A tryptophan on a helix near the C-terminus marked the site on the target, the sporulation-specific cell division protein Francci3_3418 from Frankia casuarinae.

Target sequence: MLRHSSTPAHVVARDLSVDYVTEEGEREAIPGTLRYDPADPFAVELILRPGEEAITWIFARALLAEGIEVPAGTGDVRIRPTRSKGQTVITVSLSSPSGHADLELAKSKVTAFLADCHGQVPAGRESNGIDWNNELHMLLRTRNT

Starting minibinder, 76 residues: DEEARFRRNRMLRAFAYGQISAEEIIELFEKAIEEAEEAGDEDLLENTIELFEIVLEDMEEIERLLEAGIKVLRLP

Nothing was measured experimentally: all structures and binding effects were computed predictions.

Initially, the binder's first helix lay against that tryptophan, Trp132, and the target loop carrying Asp40 and Phe42. Its other helices met target Leu136 and Leu140, and its tail reached target Asp76. Each step made substitutions in the parent, the best design so far.

## Step 1

Tyr17Phe, Asn47Asp and Val72Tyr together were predicted to impair binding. In the parent, Tyr17 lay against target Phe42, Ala43, Phe59 and Ala60, and Val72 against target Trp57, Asp76 and Val77. The variant could not be placed reliably, leaving the cause unresolved.

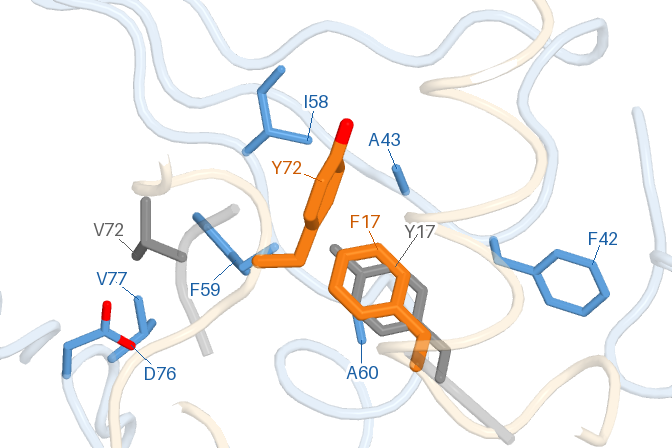
Tyr17Phe and Val72Tyr, with old side chains gray, new ones orange, and target residues including Phe42 and Asp76 blue. In every panel, a dashed line is a polar contact in that particular model; the description keeps to bonds found in a majority of the models.

## Step 2

Phe6Leu scored below the parent. The ring had rested on target Ala39 and Asp40. Leucine may have covered that loop less well, but no dependable model showed this.

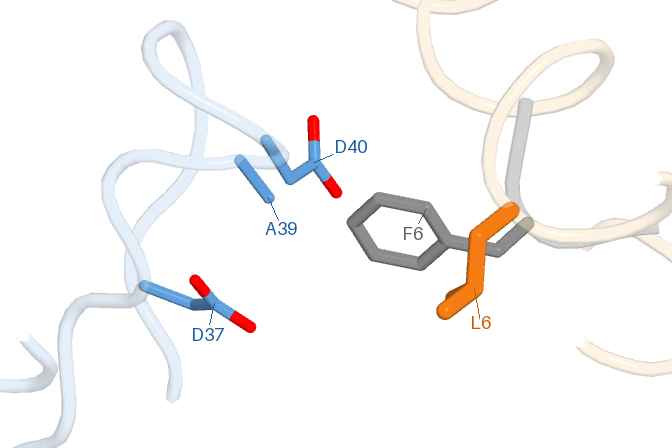
Phe6Leu beside target Asp37, Ala39 and Asp40.

## Step 3

Arg10Met, Tyr17Gln and Arg74Tyr left predicted affinity about level, and the parent stayed. Met10 gave up a salt bridge to target Glu135 but reached Phe42 and Trp132. Gln17 lost most of the ring's packing, while Tyr74 settled against target Ile58, Phe59 and Val77. Gains and losses may have cancelled.

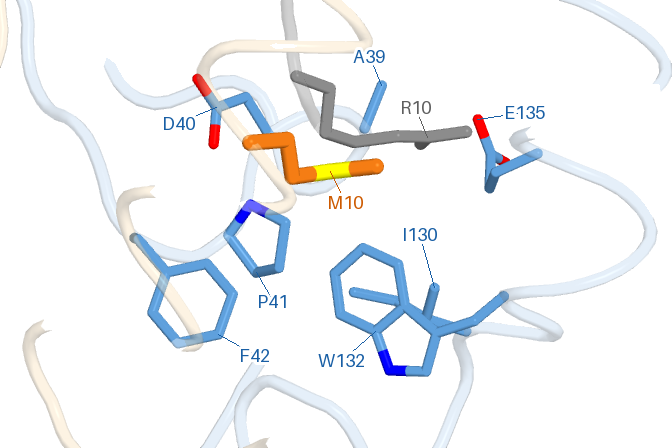
Arg10Met among target Phe42, Trp132 and Glu135.

## Step 4

The predicted effect of Phe6Arg, Tyr17Phe and Arg74Tyr was negative. The first two altered rings that had touched the target between Ala39 and Ala43, but without a trustworthy complex no single substitution could be blamed.

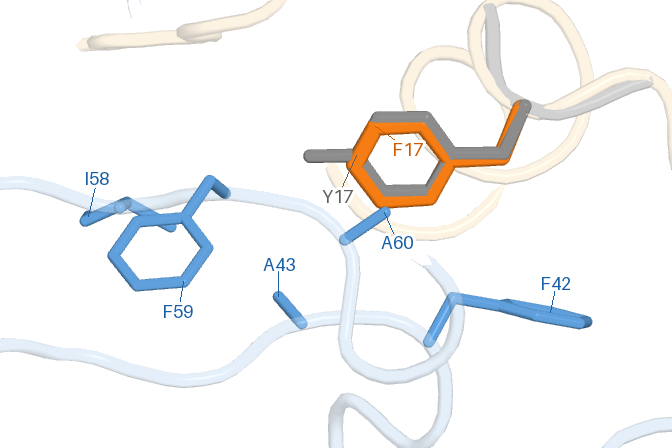
Tyr17Phe near target Phe42, Phe59 and Ala60.

## Step 5

Glu35Leu, in the second helix, scored about the same as the parent and was not kept. The hydrogen bond to target His137 vanished and the binder shifted, suggesting that this bond was dispensable.

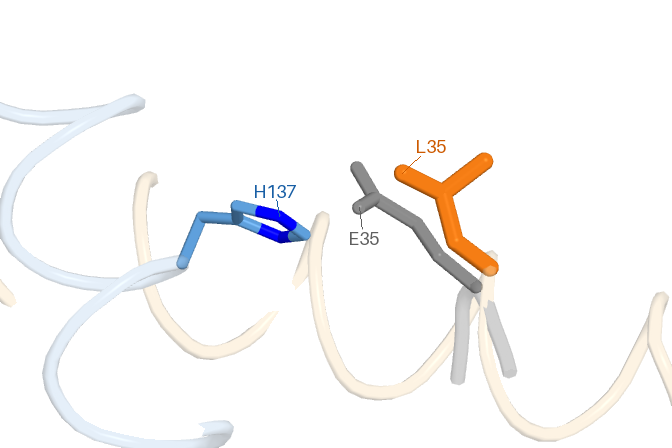
Glu35Leu beside target His137.

## Step 6

Ile20Phe, Leu44Ile and Ile70Ala had a roughly neutral predicted effect and were set aside. As the binder shifted, Phe20 stayed on target Trp132, position 44 moved from target Leu140 to Arg141, and Ala70 lost the packing on target Asp76.

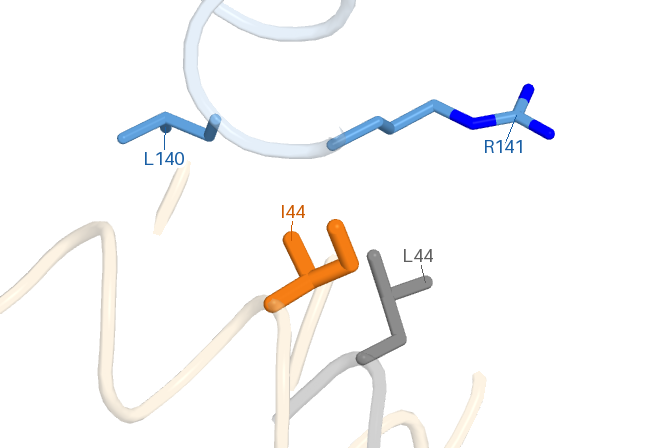
Leu44Ile with target Leu140 and Arg141.

## Step 7

With Gln19Ile, Ile20Leu and Ile70Lys, predicted affinity fell. The original residues had touched target Phe42, Trp132 and Asp76, respectively. No reliable arrangement emerged to explain the decline.

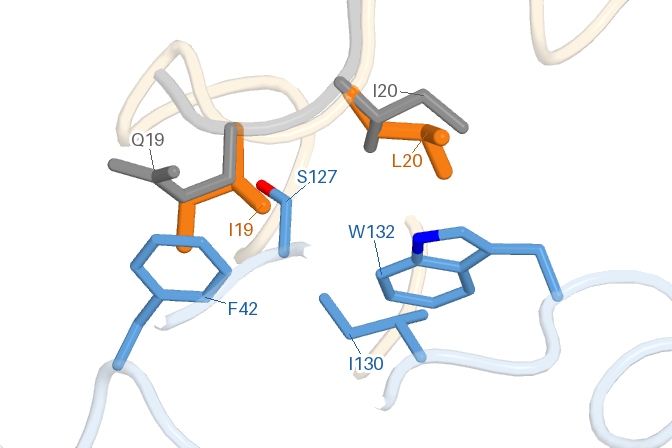
Gln19Ile and Ile20Leu near target Phe42 and Trp132.

## Step 8

Arg74Tyr alone was predicted to improve binding and entered the parent. This tail position kept its hydrogen bond to the backbone of target Thr56 and now also packed against that residue. The ring probably added buried surface without sacrificing the polar contact.

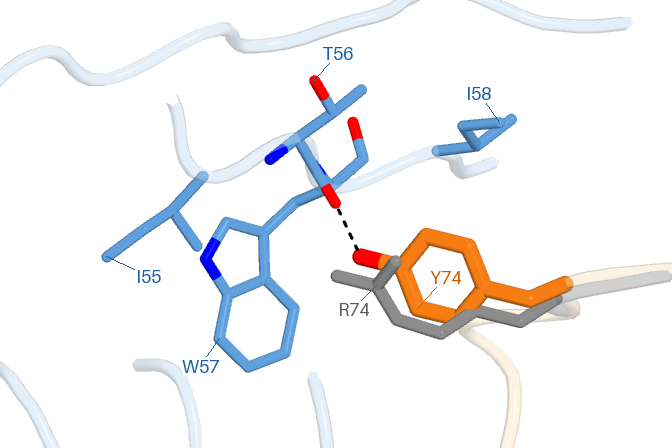
Arg74Tyr alongside target Thr56, Trp57 and Ile58.

## Step 9

The variant with Tyr17Phe, Gln19Gly and Leu28Ile was inferior by the score. Phe17 retained tyrosine's partners, Gly19 nearly lost target Phe42, and Ile28 exchanged target Asn133 for Leu136 while staying on Trp132. Every set containing Tyr17Phe had scored lower, although the hydroxyl's role was never isolated.

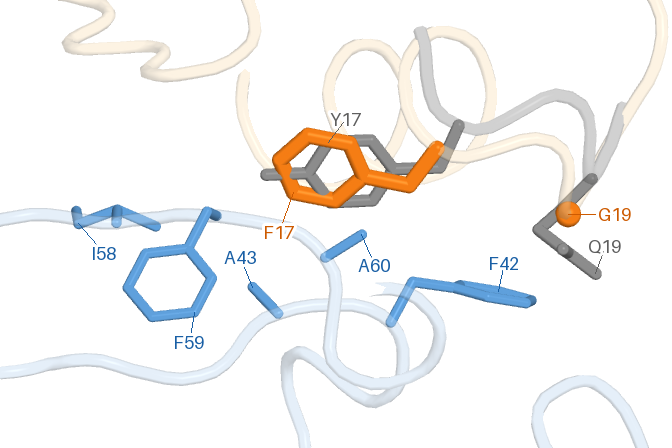
Tyr17Phe and Gln19Gly by target Phe42 and Phe59.

## Step 10

Ile20Asn, Lys71Ala and Val72Tyr scored far below the parent. The binder's placement was uncertain. Polar asparagine may have suited target Trp132 poorly, or tyrosine may have crowded valine's place beside target Trp57 and Val77.

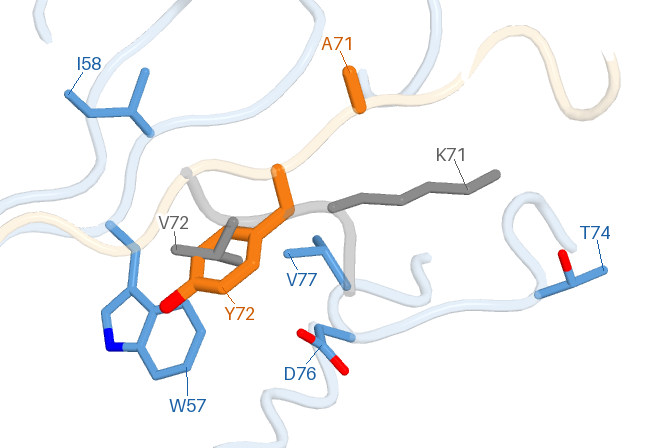
Val72Tyr and Lys71Ala near target Trp57, Asp76 and Val77.

## Step 11

Arg7Ser lowered predicted affinity. On the first helix, arginine had formed a salt bridge with target Glu135 and lain along Met138 and Leu139. Serine managed a hydrogen bond to Glu135 and contact with Leu139, so both charge and length probably mattered.

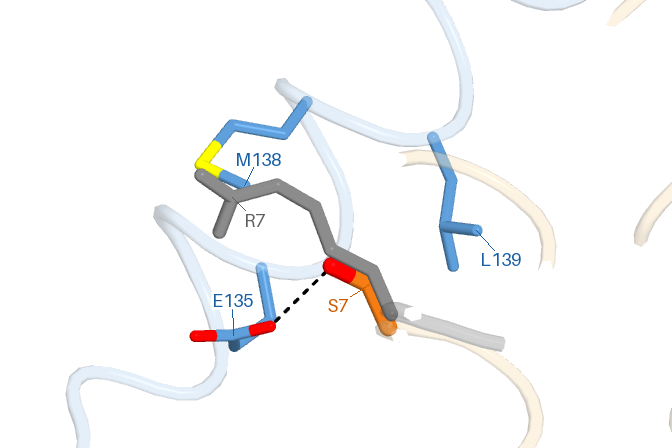
Arg7Ser facing target Glu135, Met138 and Leu139.

## Step 12

Phe6Arg alone had a strongly negative predicted effect. It removed the ring from target Ala39 and Asp40 and, like leucine earlier, yielded no credible complex. This parent seemed to depend on that packing.

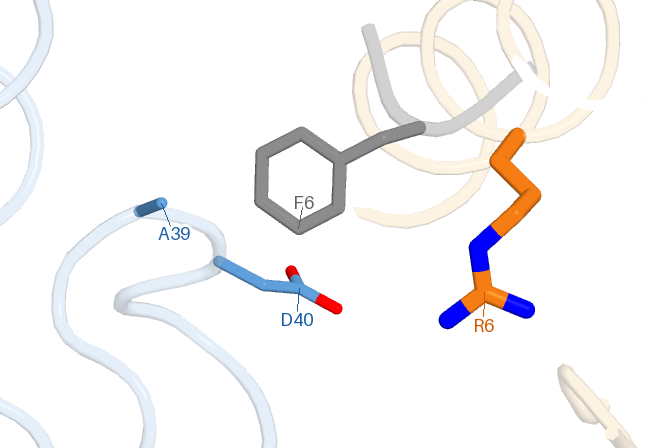
Phe6Arg beside target Ala39 and Asp40.

## Step 13

Asp1Asn, Phe6Arg and Gln19Gly scored far above the parent and were carried forward. Position 1 moved its hydrogen bond from target Thr145 to the backbone of Thr142. Arg6 had no stable partner, and Gly19 only grazed the target. Elsewhere, binder Ala4 gained target Arg143, and binder Asn47 bonded to the backbone of target Leu140.

These contacts did not readily explain so large a gain. Arg6 and Gly19 had both appeared in lower-scoring variants, which suggested that the combination mattered.

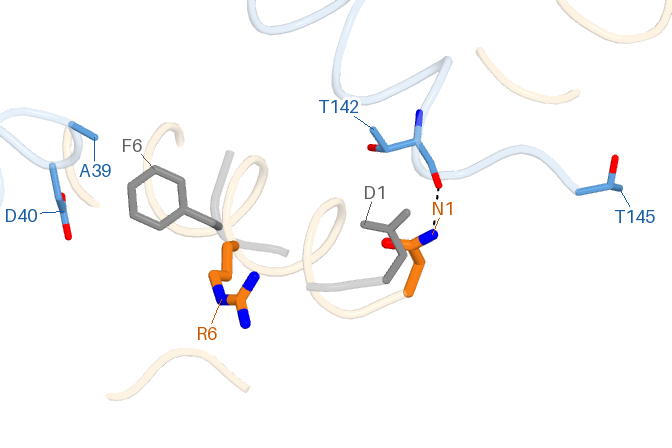
Asp1Asn and Phe6Arg with target Ala39, Asp40, Thr142 and Thr145.

## Step 14

With Arg13Trp and Gly19Gln, predicted affinity rose, giving a new parent. Trp13 surrendered a salt bridge to target Asp40 and covered Phe42, Ala43, Phe59 and Ala60, a nonpolar patch suited to a broad ring. The restored Gln19 touched target Phe42 and hydrogen-bonded to Glu126 and Ser127. The binder shifted, and its Arg6 now paired with target Asp40 and Glu45. Either substitution, or both, could have supplied the gain.

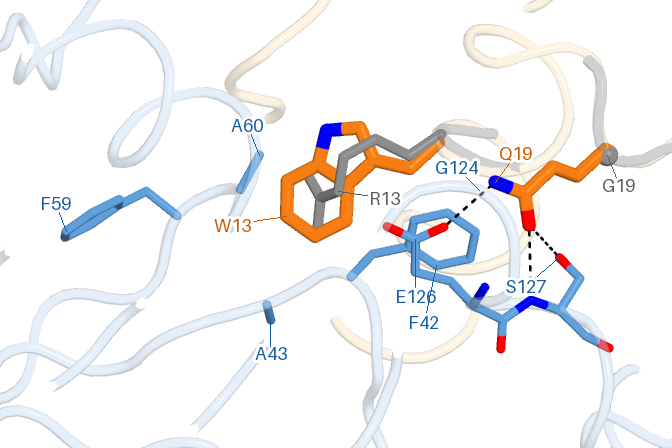
Gly19Gln and Arg13Trp near target Phe42, Phe59 and Ser127, with the old binder laid onto the new pose.

## Step 15

Ala14Gln, Gln19Tyr and Leu73His were predicted to impair binding severely. Tyr19 lost glutamine's hydrogen bonds, and His73 lost contact with target Ala62. Gln14 added contacts but put a larger, polar group against target Phe42 and Trp132, possibly at a cost. Binder Arg6 and Arg10 also lost their salt bridges to target Asp40.

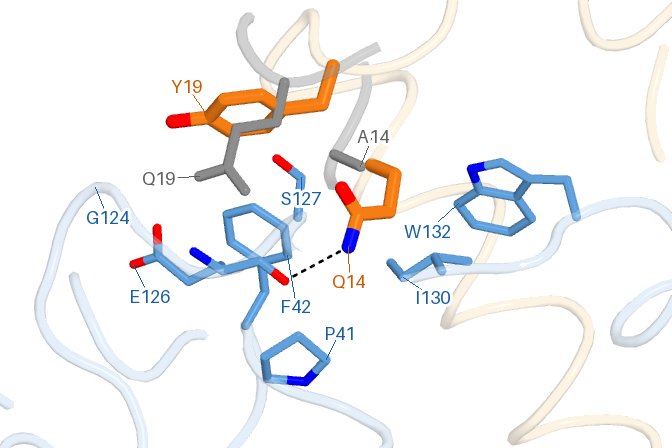
Gln19Tyr and Ala14Gln among target Phe42, Ser127 and Trp132.

## Step 16

The variant with Ile20Leu, Asn47Glu and Ile54Glu was superior by the score and became the parent. Leu20 stayed on target Trp132, and position 47 remained peripheral. Glu54, on the third helix, formed a salt bridge with target Arg143, which isoleucine had only brushed. That pairing was a plausible cause, though untested alone.

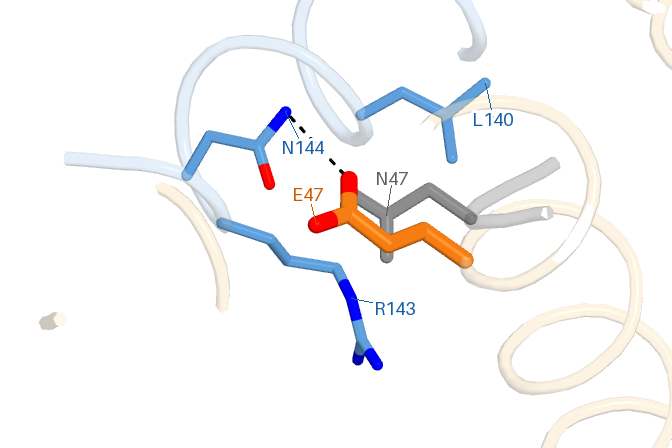
Asn47Glu near target Leu140, Arg143 and Asn144.

## Step 17

After Arg6Gln, Arg7Trp and Trp13Tyr, predicted affinity fell sharply. Gln6 lost the salt bridges to target Asp40 and Glu45, and Trp7 the one to Glu135. Tyr13 kept target Phe42 and Ala60 but no longer reached Ala43 or Phe59. Lost charge and reduced coverage may both have contributed.

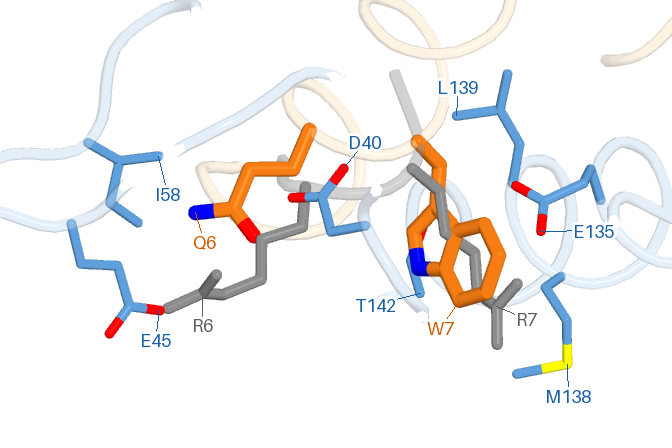
Arg7Trp and Arg6Gln with target Asp40, Glu45 and Glu135.

## Step 18

Ala4Val, Gln19Arg and Phe29Ile scored far below the parent. Val4 touched more of the target helix, and Ile29 remained on target Leu136. Arg19 replaced glutamine's hydrogen bonds with a salt bridge to target Glu126, perhaps a poor exchange, and binder Tyr17 left target Phe42.

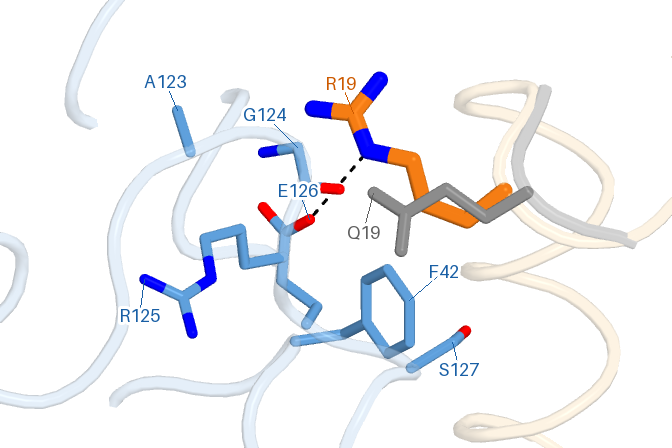
Gln19Arg beside target Phe42, Glu126 and Ser127.

## The best design and what the predictions favored

The design from step 16 ranked highest, scoring far above the start with a confidently modelled interface. It carried Asp1Asn, Phe6Arg, Arg13Trp, Ile20Leu, Asn47Glu, Ile54Glu and Arg74Tyr.

Final sequence: NEEARRRRNRMLWAFAYGQLSAEEIIELFEKAIEEAEEAGDEDLLEETIELFEEVLEDMEEIERLLEAGIKVLYLP

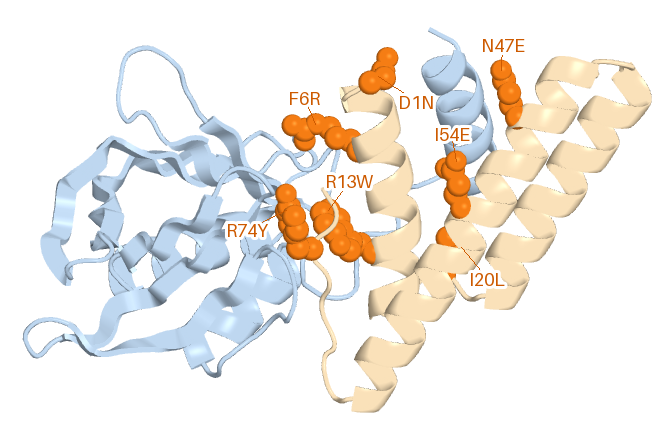
The final complex, with the target pale blue, the binder pale orange and side chains differing from the start as orange spheres.

The predictions favored a nonpolar centre: binder Trp13 and Tyr17 on target Phe42 and Ala60, small Ala14 against Phe42 and Trp132, and hydrophobic binder residues 11, 20 and 28 around target Trp132. In the tail they favored Tyr74, the only substitution to score higher on its own, which finally lay against target Trp57, Ile58 and Phe59.

Around that centre they favored matched polar groups: binder arginines 6, 7 and 10 facing the target's Asp40, Glu45 and Glu135 as a group, Glu54 opposite target Arg143, and Gln19 bonded to target Glu126 and Ser127. Arg6 depended on context, scoring far lower when introduced alone.

They disfavored shortening Arg7 to serine. Less certainly, because the substitutions came in groups, they also disfavored tyrosine or arginine at binder position 19, polar residues at 14 or 20, phenylalanine at 17 and tyrosine at 72.